Side chains at the interface of a minibinder and ribonuclease VapC

The surface covered by the binder was a stretch of helices, loops and strands on ribonuclease VapC from the PVC group of bacteria. It combined aromatic and aliphatic side chains with acidic residues and backbone groups available for hydrogen bonding. All structures and binding effects described here came from computer modelling, not from measurement.

The target sequence: MTVFVDTFALIAWLNPRDNAHGAVAAYLDGFSGQLVTTEWVLMDLADALAAPEARSTAVAFLKAVRADPLFEVVGYVPTAYQAGFDLFAARTDKSWSLTDCLSFGVMTARGLTEALTADHHFEQAGFRAIFKK

The starting minibinder, 93 residues long: MKVLIKLESKQPKQVLIFVMKRLFGAKVLKKEELGGYDALAYSKKEGVTLLYDPKEDEYYFLVENEEKAKKVAEKLDKVGLKNFAKYLEYEDR

In silico complex, binder last:
């Protein structure tokens, strides 16, 4: 089973005080399938963990993600960027971030339908947001 | 001879659980104790158990022998988790 990982899930998982922490932790503790994310999601996470007290955690976690053979990180591929940017530019009626549009493009290209997120924008784009109620 | 690996800097439990599960193929353990430690995750394949000492607020990787301990230590180091080993005659609980 392959699922896409959004910034939401990673932040919630690493912060025990996040409202979604319990649900995300339970999911990831029981999940041994393939995870897919993008370099842009990981950059978003790293920016969120920029504080000095969070720095060693961010570095260790990001290295662990890249060392996991079942956690694919979609690189800085021009065609993936262009697909996400084209979607962002075309959907002026949505409040989708560029990062989300890049994620949607990757999910579409890979035939992925489920994402570890509570962000309703994923549902608007036709995907299942696993932690959305 | 069992080996106890300790990290040079503290890390959140969630990072250590991720490492155990994704890098060592471990199973997460529920409410297990081992010799005054909480046993949090175990990898049969790598022969490593993640332990938590609630008295000292410290985490350890207990490895079943020296050969496997070298591999565990190397994998931890590759992800920036600098570590050192303490050698134990035996750990029984």
């Amino acid at each position: 089973m392959t699922v896409f990982v959004d910034t939401f899930a990673l932040i919630a998982w690493l912060n025990p005080r996040d409202n979604a922490h319990g649900a995300v932790a339970a999911y990831l503790d029981g999940f041994s399938g393939q995870l897919v994310t993008t370099e842009w999601v990981l950059m978003d996470l790293a920016d969120a963990l920029a504080a000095p007290e969070a720095r060693s955690t961010a570095v260790a976690f990001l290295k662990a993600v890249r060392a996991d053979p079942l956690f694919e990180v979609v690189g800085y591929v021009p065609t993936a960027y262009q697909a996400g940017f084209d979607l962002f530019a075309a959907r002026t009626d949505k409040s989708w971030s560029l990062t989300d549009c890049l994620s949607f493009g990757v999910m579409t290209a890979r035939g992925l339908t489920e994402a570890l997120t509570a962000d309703h924008h994923f549902e608007q784009a036709g995907f299942r947001a696993i932690f959305k109620k | 001879m069992k080996v106890l690996i300790k990290l040079e800097s503290k890390q959140p439990k969630q990072v250590l659980i991720f490492v155990m599960k994704r890098l060592f193929g471990a199973k997460v353990l529920k409410k297990e104790e081992l010799g005054g430690y909480d046993a949090l995750a175990y990898s049969k394949k790598e022969g490593v158990t993640l332990l938590y000492d609630p008295k000292e607020d410290e985490y350890y990787f207990l490895v079943e022998n020296e050969e496997k301990a070298k591999k565990v230590a190397e994998k931890l180091d590759k992800v920036g988790l600098k570590n050192f080993a303490k050698y134990l005659e035996y750990e029984d609980r």

The binder met this surface through its first helix, the flanking loops and part of its second helix. Each step was compared with the working design, meaning the best design up to that point.

Introduced into the starting binder, V79I produced a predicted gain in binding. In the second helix, Val79 had rested against target Lys63 and Ala64, and isoleucine kept the same partners. Its extra carbon may have filled the space a little more fully, although the contacts alone did not explain the gain. Ile79 entered the working design.

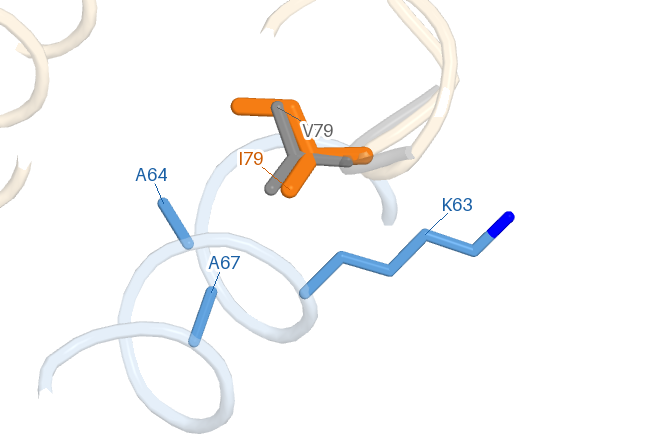
V79I beside target Lys63, Ala64 and Ala67, with the old side chain in gray, the new one in orange and target residues in blue. Throughout, dashed lines are the polar contacts of just the one model drawn; the text goes by what most predictions agree on, which may be fewer bonds.

Adding F18Q was expected to make binding much weaker. Phe18, in the first helix, had sat among target Phe61, Ala64, Val65 and Phe71, whereas the glutamine variant could not be placed reliably on the target. A polar amide was presumably a poor substitute for an aromatic ring in this hydrophobic patch. Phe18 stayed.

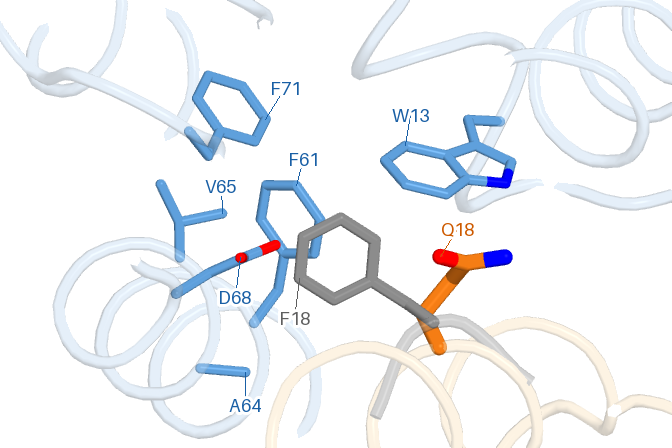
F18Q with target Trp13, Phe61, Ala64, Val65 and Phe71.

According to the model, K21Y likely enhanced binding. Lys21, also in the first helix, had hydrogen-bonded to target Ser32 and the backbone of Asp29. Tyrosine gave up those bonds but still touched Asp29 and reached Trp13 and Leu28, suggesting that nonpolar contact was worth more here.

Elsewhere, binder Pro12 and Val15 met target Ala60, and binder Gln14 left target His21 and bonded to the Trp13 backbone. Binder Leu23 lost touch with target Ala64 and Ala67. Tyr21 was carried forward.

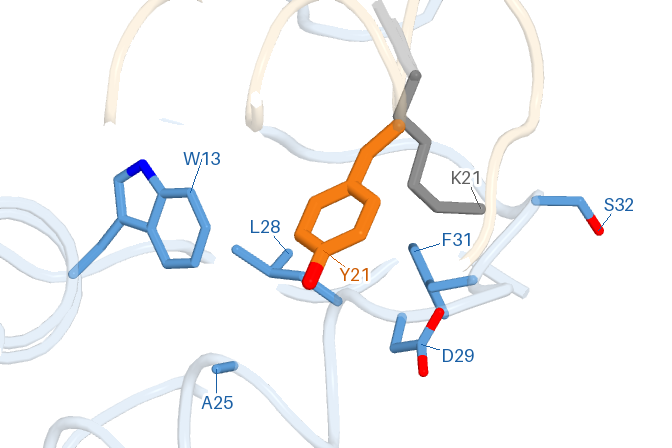
K21Y with target Trp13, Leu28, Asp29 and Ser32.

Carrying R22Q/I79L, the binder was predicted to bind far worse than the working design. From the first helix, Arg22 had hydrogen-bonded to the backbone of target Phe31, Gly33 and Leu70, lain against Leu35 and formed a salt bridge with Asp68. Ile79 had by then settled against target Ala67.

The variant had no dependable bound arrangement. Shorter, neutral glutamine could hardly have reproduced the arginine's network, but this step could not divide the loss between the two substitutions. Neither was kept.

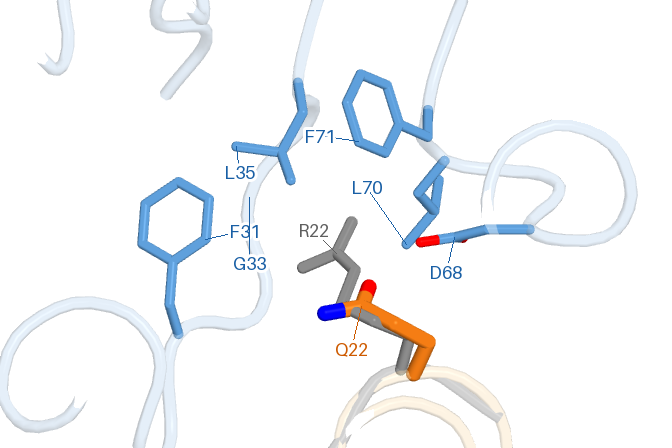
R22Q, with the variant laid onto the earlier design's pose, near target Phe31, Gly33, Asp68 and Leu70.

With L23I/K27R in place, the binder outperformed the working design in the prediction. Leu23, in the first helix, had made no consistent contact, and isoleucine only grazed target Ala67, Asp68 and Pro69. In the following loop, Lys27 had touched target Gly30. Arginine kept that contact and added a salt bridge to Asp29, which binder Val28 now touched as well.

The new charge pair was a plausible source of the gain, but neither substitution was tested alone. Both joined the working design.

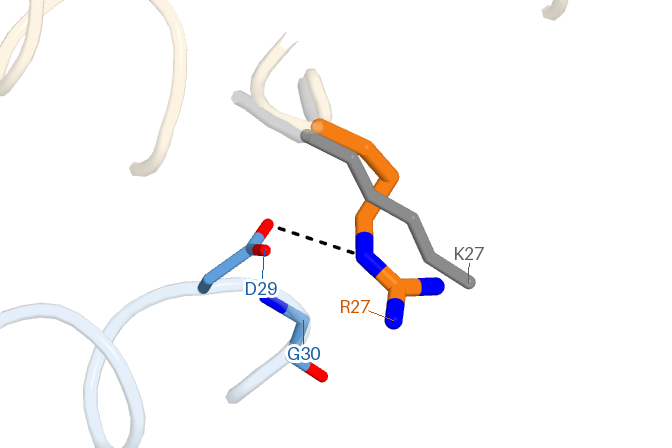
K27R beside target Asp29 and Gly30.

The I17L variant showed reduced predicted binding. Ile17, in the first helix, had leaned on target Trp13, and leucine did too. The two side chains are isomers, so the branch position may have altered the fit against the indole ring, but the contacts gave no clear explanation. Ile17 remained.

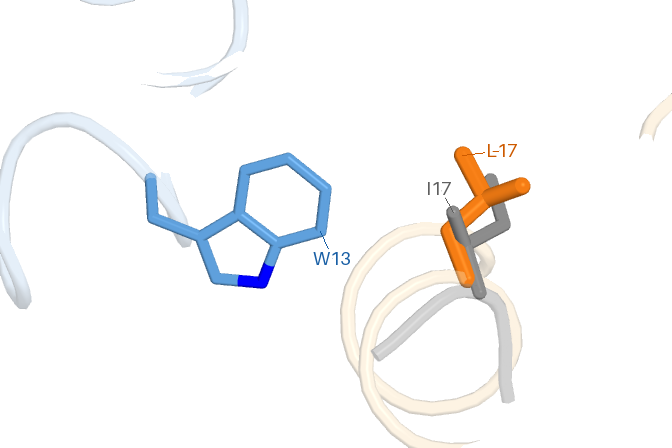
I17L beside target Trp13.

Introduced into the working design, Q11M produced a large loss in predicted binding. Gln11, in the loop before the first helix, had only brushed target Ala60, while methionine lay against Ser56.

Binder Ile23 and Ile79 gained contacts with target Ala67 and Lys63, respectively. However, binder Pro12 and Val15 left target Ala60, and the Gln14 side chain lost its bond to the Trp13 backbone. A change at the rim had apparently unsettled the start of the helix, and Gln11 was retained.

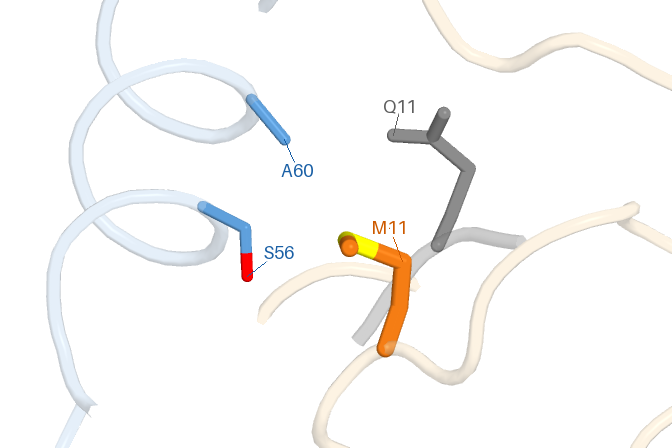
Q11M with target Ser56 and Ala60.

Adding Y21K, a return to the original residue, was expected to weaken binding sharply. Lysine recovered its hydrogen bond to the backbone of target Asp29 but lacked tyrosine's contacts with Trp13 and Leu28. Binder Gln14 traded its hydrogen bonds with target Trp13 for contact with His21, and binder Pro12 lost target Ala60.

This largely undid the earlier rearrangement, supporting the idea that position 21 benefited from a nonpolar surface. The working design kept Tyr21.

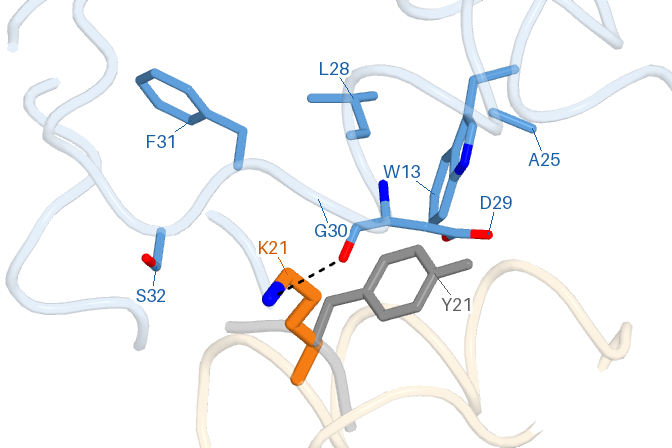
Y21K with target Trp13, Leu28 and Asp29.

By the model's account, R22H likely diminished binding greatly. No convincing complex emerged to take the place of the one in which Arg22 engaged target Asp68 and the backbone of Phe31, Gly33 and Leu70. Histidine is shorter and usually uncharged, so it probably could neither span those backbone oxygens nor pair as well with the carboxylate. Arg22 stayed.

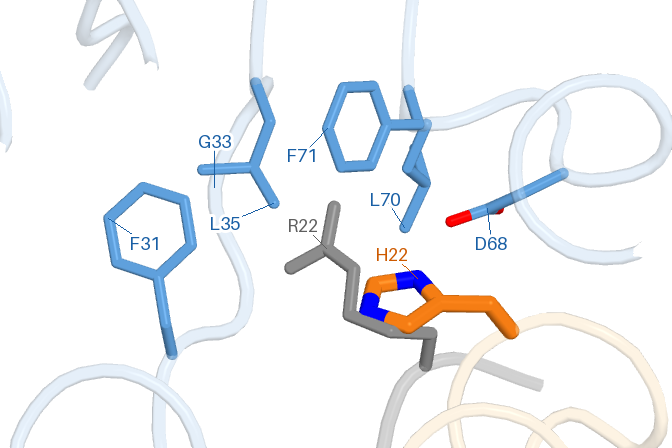
R22H with target Phe31, Gly33, Asp68 and Leu70.

Carrying F18D, the binder was modelled as binding far worse than the working design. The phenylalanine ring had contacted target Trp13 as well as Phe61, Ala64, Val65 and Phe71, and with aspartate the binder's position became uncertain. Burying a carboxylate among nonpolar groups is costly, and nearby target Asp68 may have added repulsion. The substitution was dropped.

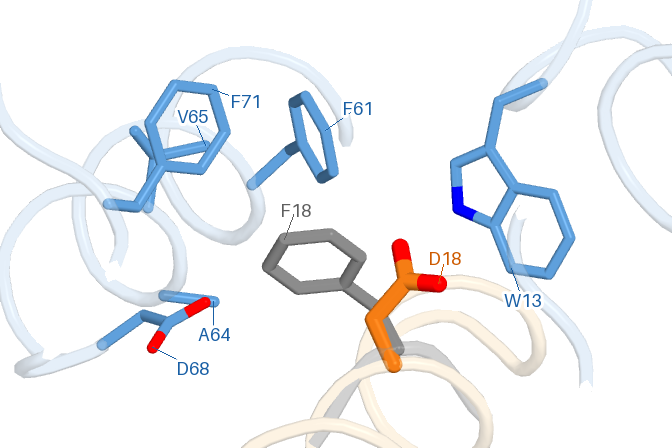
F18D, with the variant laid onto the earlier design's pose, near target Trp13, Phe61, Val65, Asp68 and Phe71.

With I79L alone in place, the binder fell far short of the working design in predicted binding. Isoleucine had touched target Ala67, whereas leucine lay against Lys63 and Ala64. Binder Gln11 gained hydrogen bonds to target Ser56 and Thr57, but binder Pro12 lost target Ala60 and binder Gln14 lost its bonds to target Trp13.

Valine and isoleucine both branch at the beta carbon, and leucine's different shape may have shifted how the binder sat. Ile79 was kept. The result also meant that the earlier R22Q/I79L loss could not be assigned to R22Q alone.

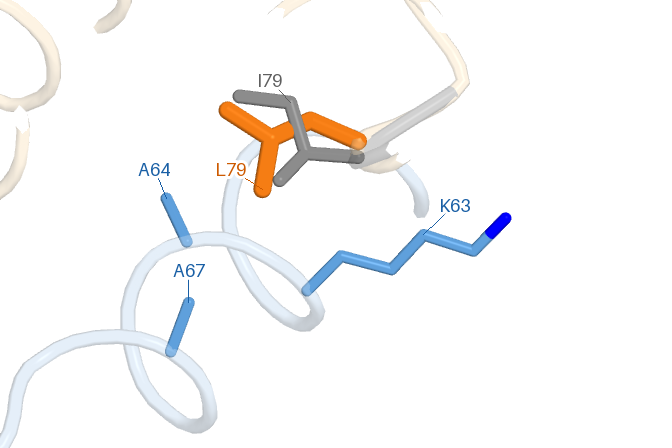
I79L, with the old binder laid onto the new pose, near target Lys63, Ala64 and Ala67.

The Q14N variant showed greatly reduced predicted binding. Near the start of the first helix, Gln14 had hydrogen-bonded to target Trp13 through both its backbone and its side chain, and had nestled against Leu14 and Pro16. The asparagine variant found no well-defined position on the target. It offered the same amide on a chain one carbon shorter, which suggested that reach mattered. Gln14 stayed.

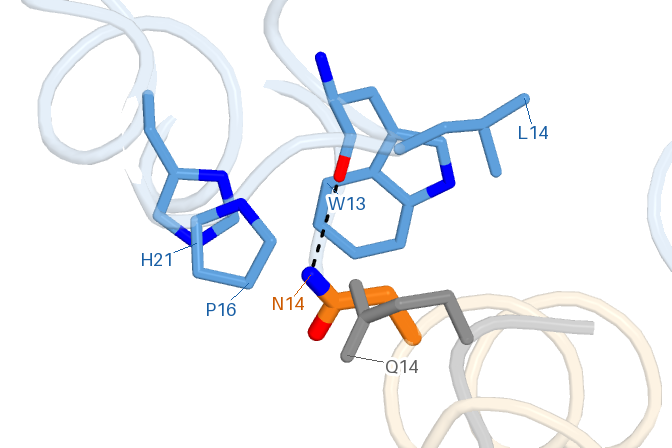
Q14N with target Trp13, Leu14, Pro16 and His21.

Introduced into the working design, I17K produced a large predicted loss in binding. Lysine still touched target Trp13, but binder Gln14 lost its side-chain bond to that residue's backbone and its contact with Leu14. Binder Pro12 also left target Ala60, and new contacts from binder Gln11, Gln14 and Ile23 did not compensate.

Taken with I17L, this suggested that isoleucine's particular shape counted for more than simply touching the tryptophan. Ile17 was retained.

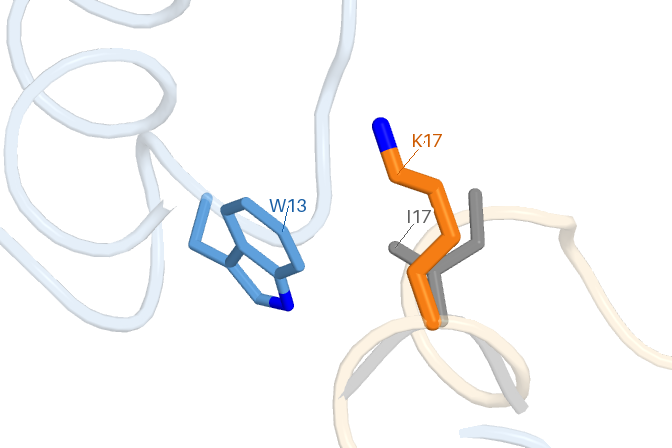
I17K beside target Trp13.

Adding F18M was expected to make binding much weaker. Methionine preserved the nonpolar character of the position, yet the model could not settle on a bound structure. A slim, flexible chain probably could not fill the space that the ring had occupied between target Trp13, Phe61 and Phe71. Phe18 remained.

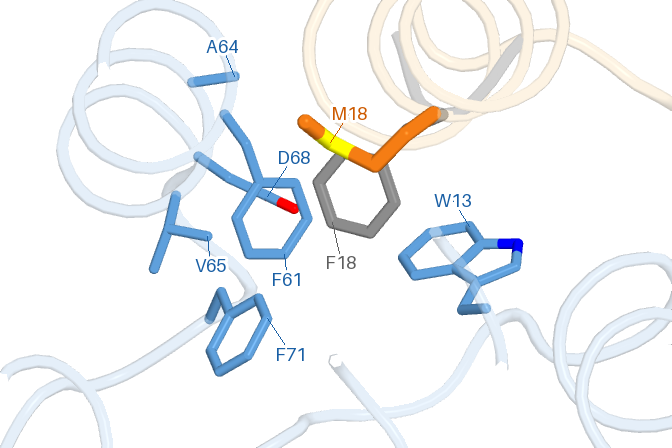
F18M with target Trp13, Phe61, Ala64, Val65 and Phe71.

The model indicated that F18L likely diminished binding severely. Like the other replacements at this position, leucine left the binder without a reliable placement against the hydrophobic patch. Since polar, charged and aliphatic side chains had all fared poorly, the site appeared to require the size and flat face of the ring. The working design was unchanged.

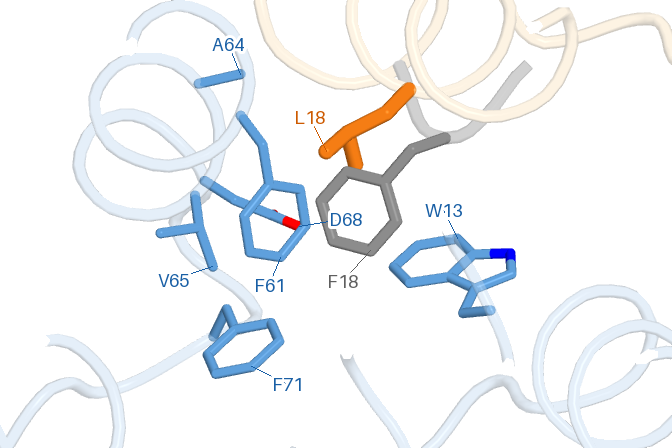
F18L with target Trp13, Phe61, Ala64, Val65 and Phe71.

Carrying Y21I, the binder was predicted to bind better than the working design. Tyrosine had touched target Trp13, Leu28 and Asp29, while isoleucine touched only Leu28. Both residues preferred over lysine shared that Leu28 contact, so a hydrophobic fit there may have been the essential feature. The contacts did not show why the smaller one did better. Ile21 was carried forward.

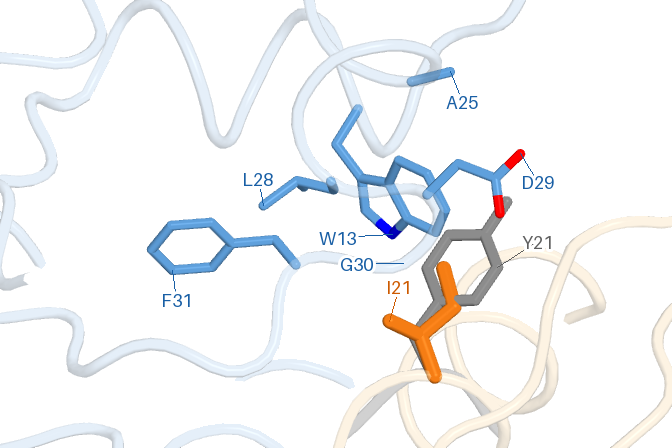
Y21I with target Trp13, Leu28 and Asp29.

The best design overall carried K21I/L23I/K27R/V79I. It was predicted to bind far better than the starting binder, and its interface was modelled with confidence.

Its sequence: MKVLIKLESKQPKQVLIFVMIRIFGARVLKKEELGGYDALAYSKKEGVTLLYDPKEDEYYFLVENEEKAKKVAEKLDKIGLKNFAKYLEYEDR

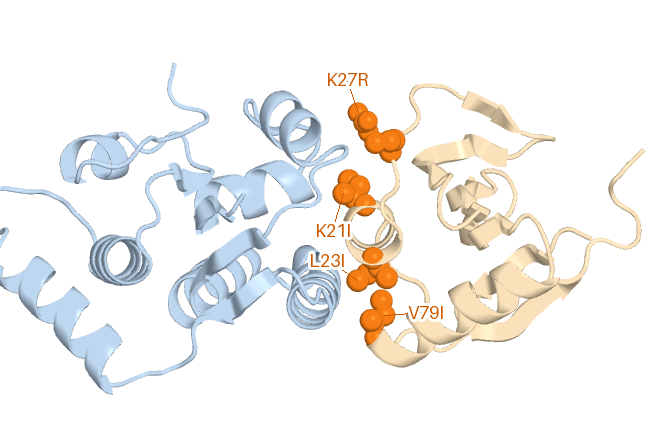
The whole final complex, with the target in pale blue, the binder in pale orange and the side chains that differ from the start as orange spheres.

On this target, the predictions favored an interface built around the binder's first helix. Phe18 supplied an aromatic ring for the patch formed by target Trp13, Phe61, Ala64, Val65 and Phe71. Arg22 supplied a long, positive side chain for target Asp68 and the nearby backbone, and Gln14 an amide able to reach the backbone of target Trp13. Around these, the predictions favored isoleucine at binder positions 17, 21 and 79, facing target Trp13, Leu28 and Ala67, respectively. Arg27, paired with target Asp29, was favored together with Ile23.

The changes to avoid, by the same predictions, were removing the ring at position 18, shortening the side chain at 14 or 22, and placing lysine at 17 or 21, leucine at 17 or 79, or methionine at 11. Several disfavored variants gained peripheral contacts while losing those of binder Pro12 with target Ala60 and binder Gln14 with target Trp13, so the predictions favored keeping that end of the helix seated.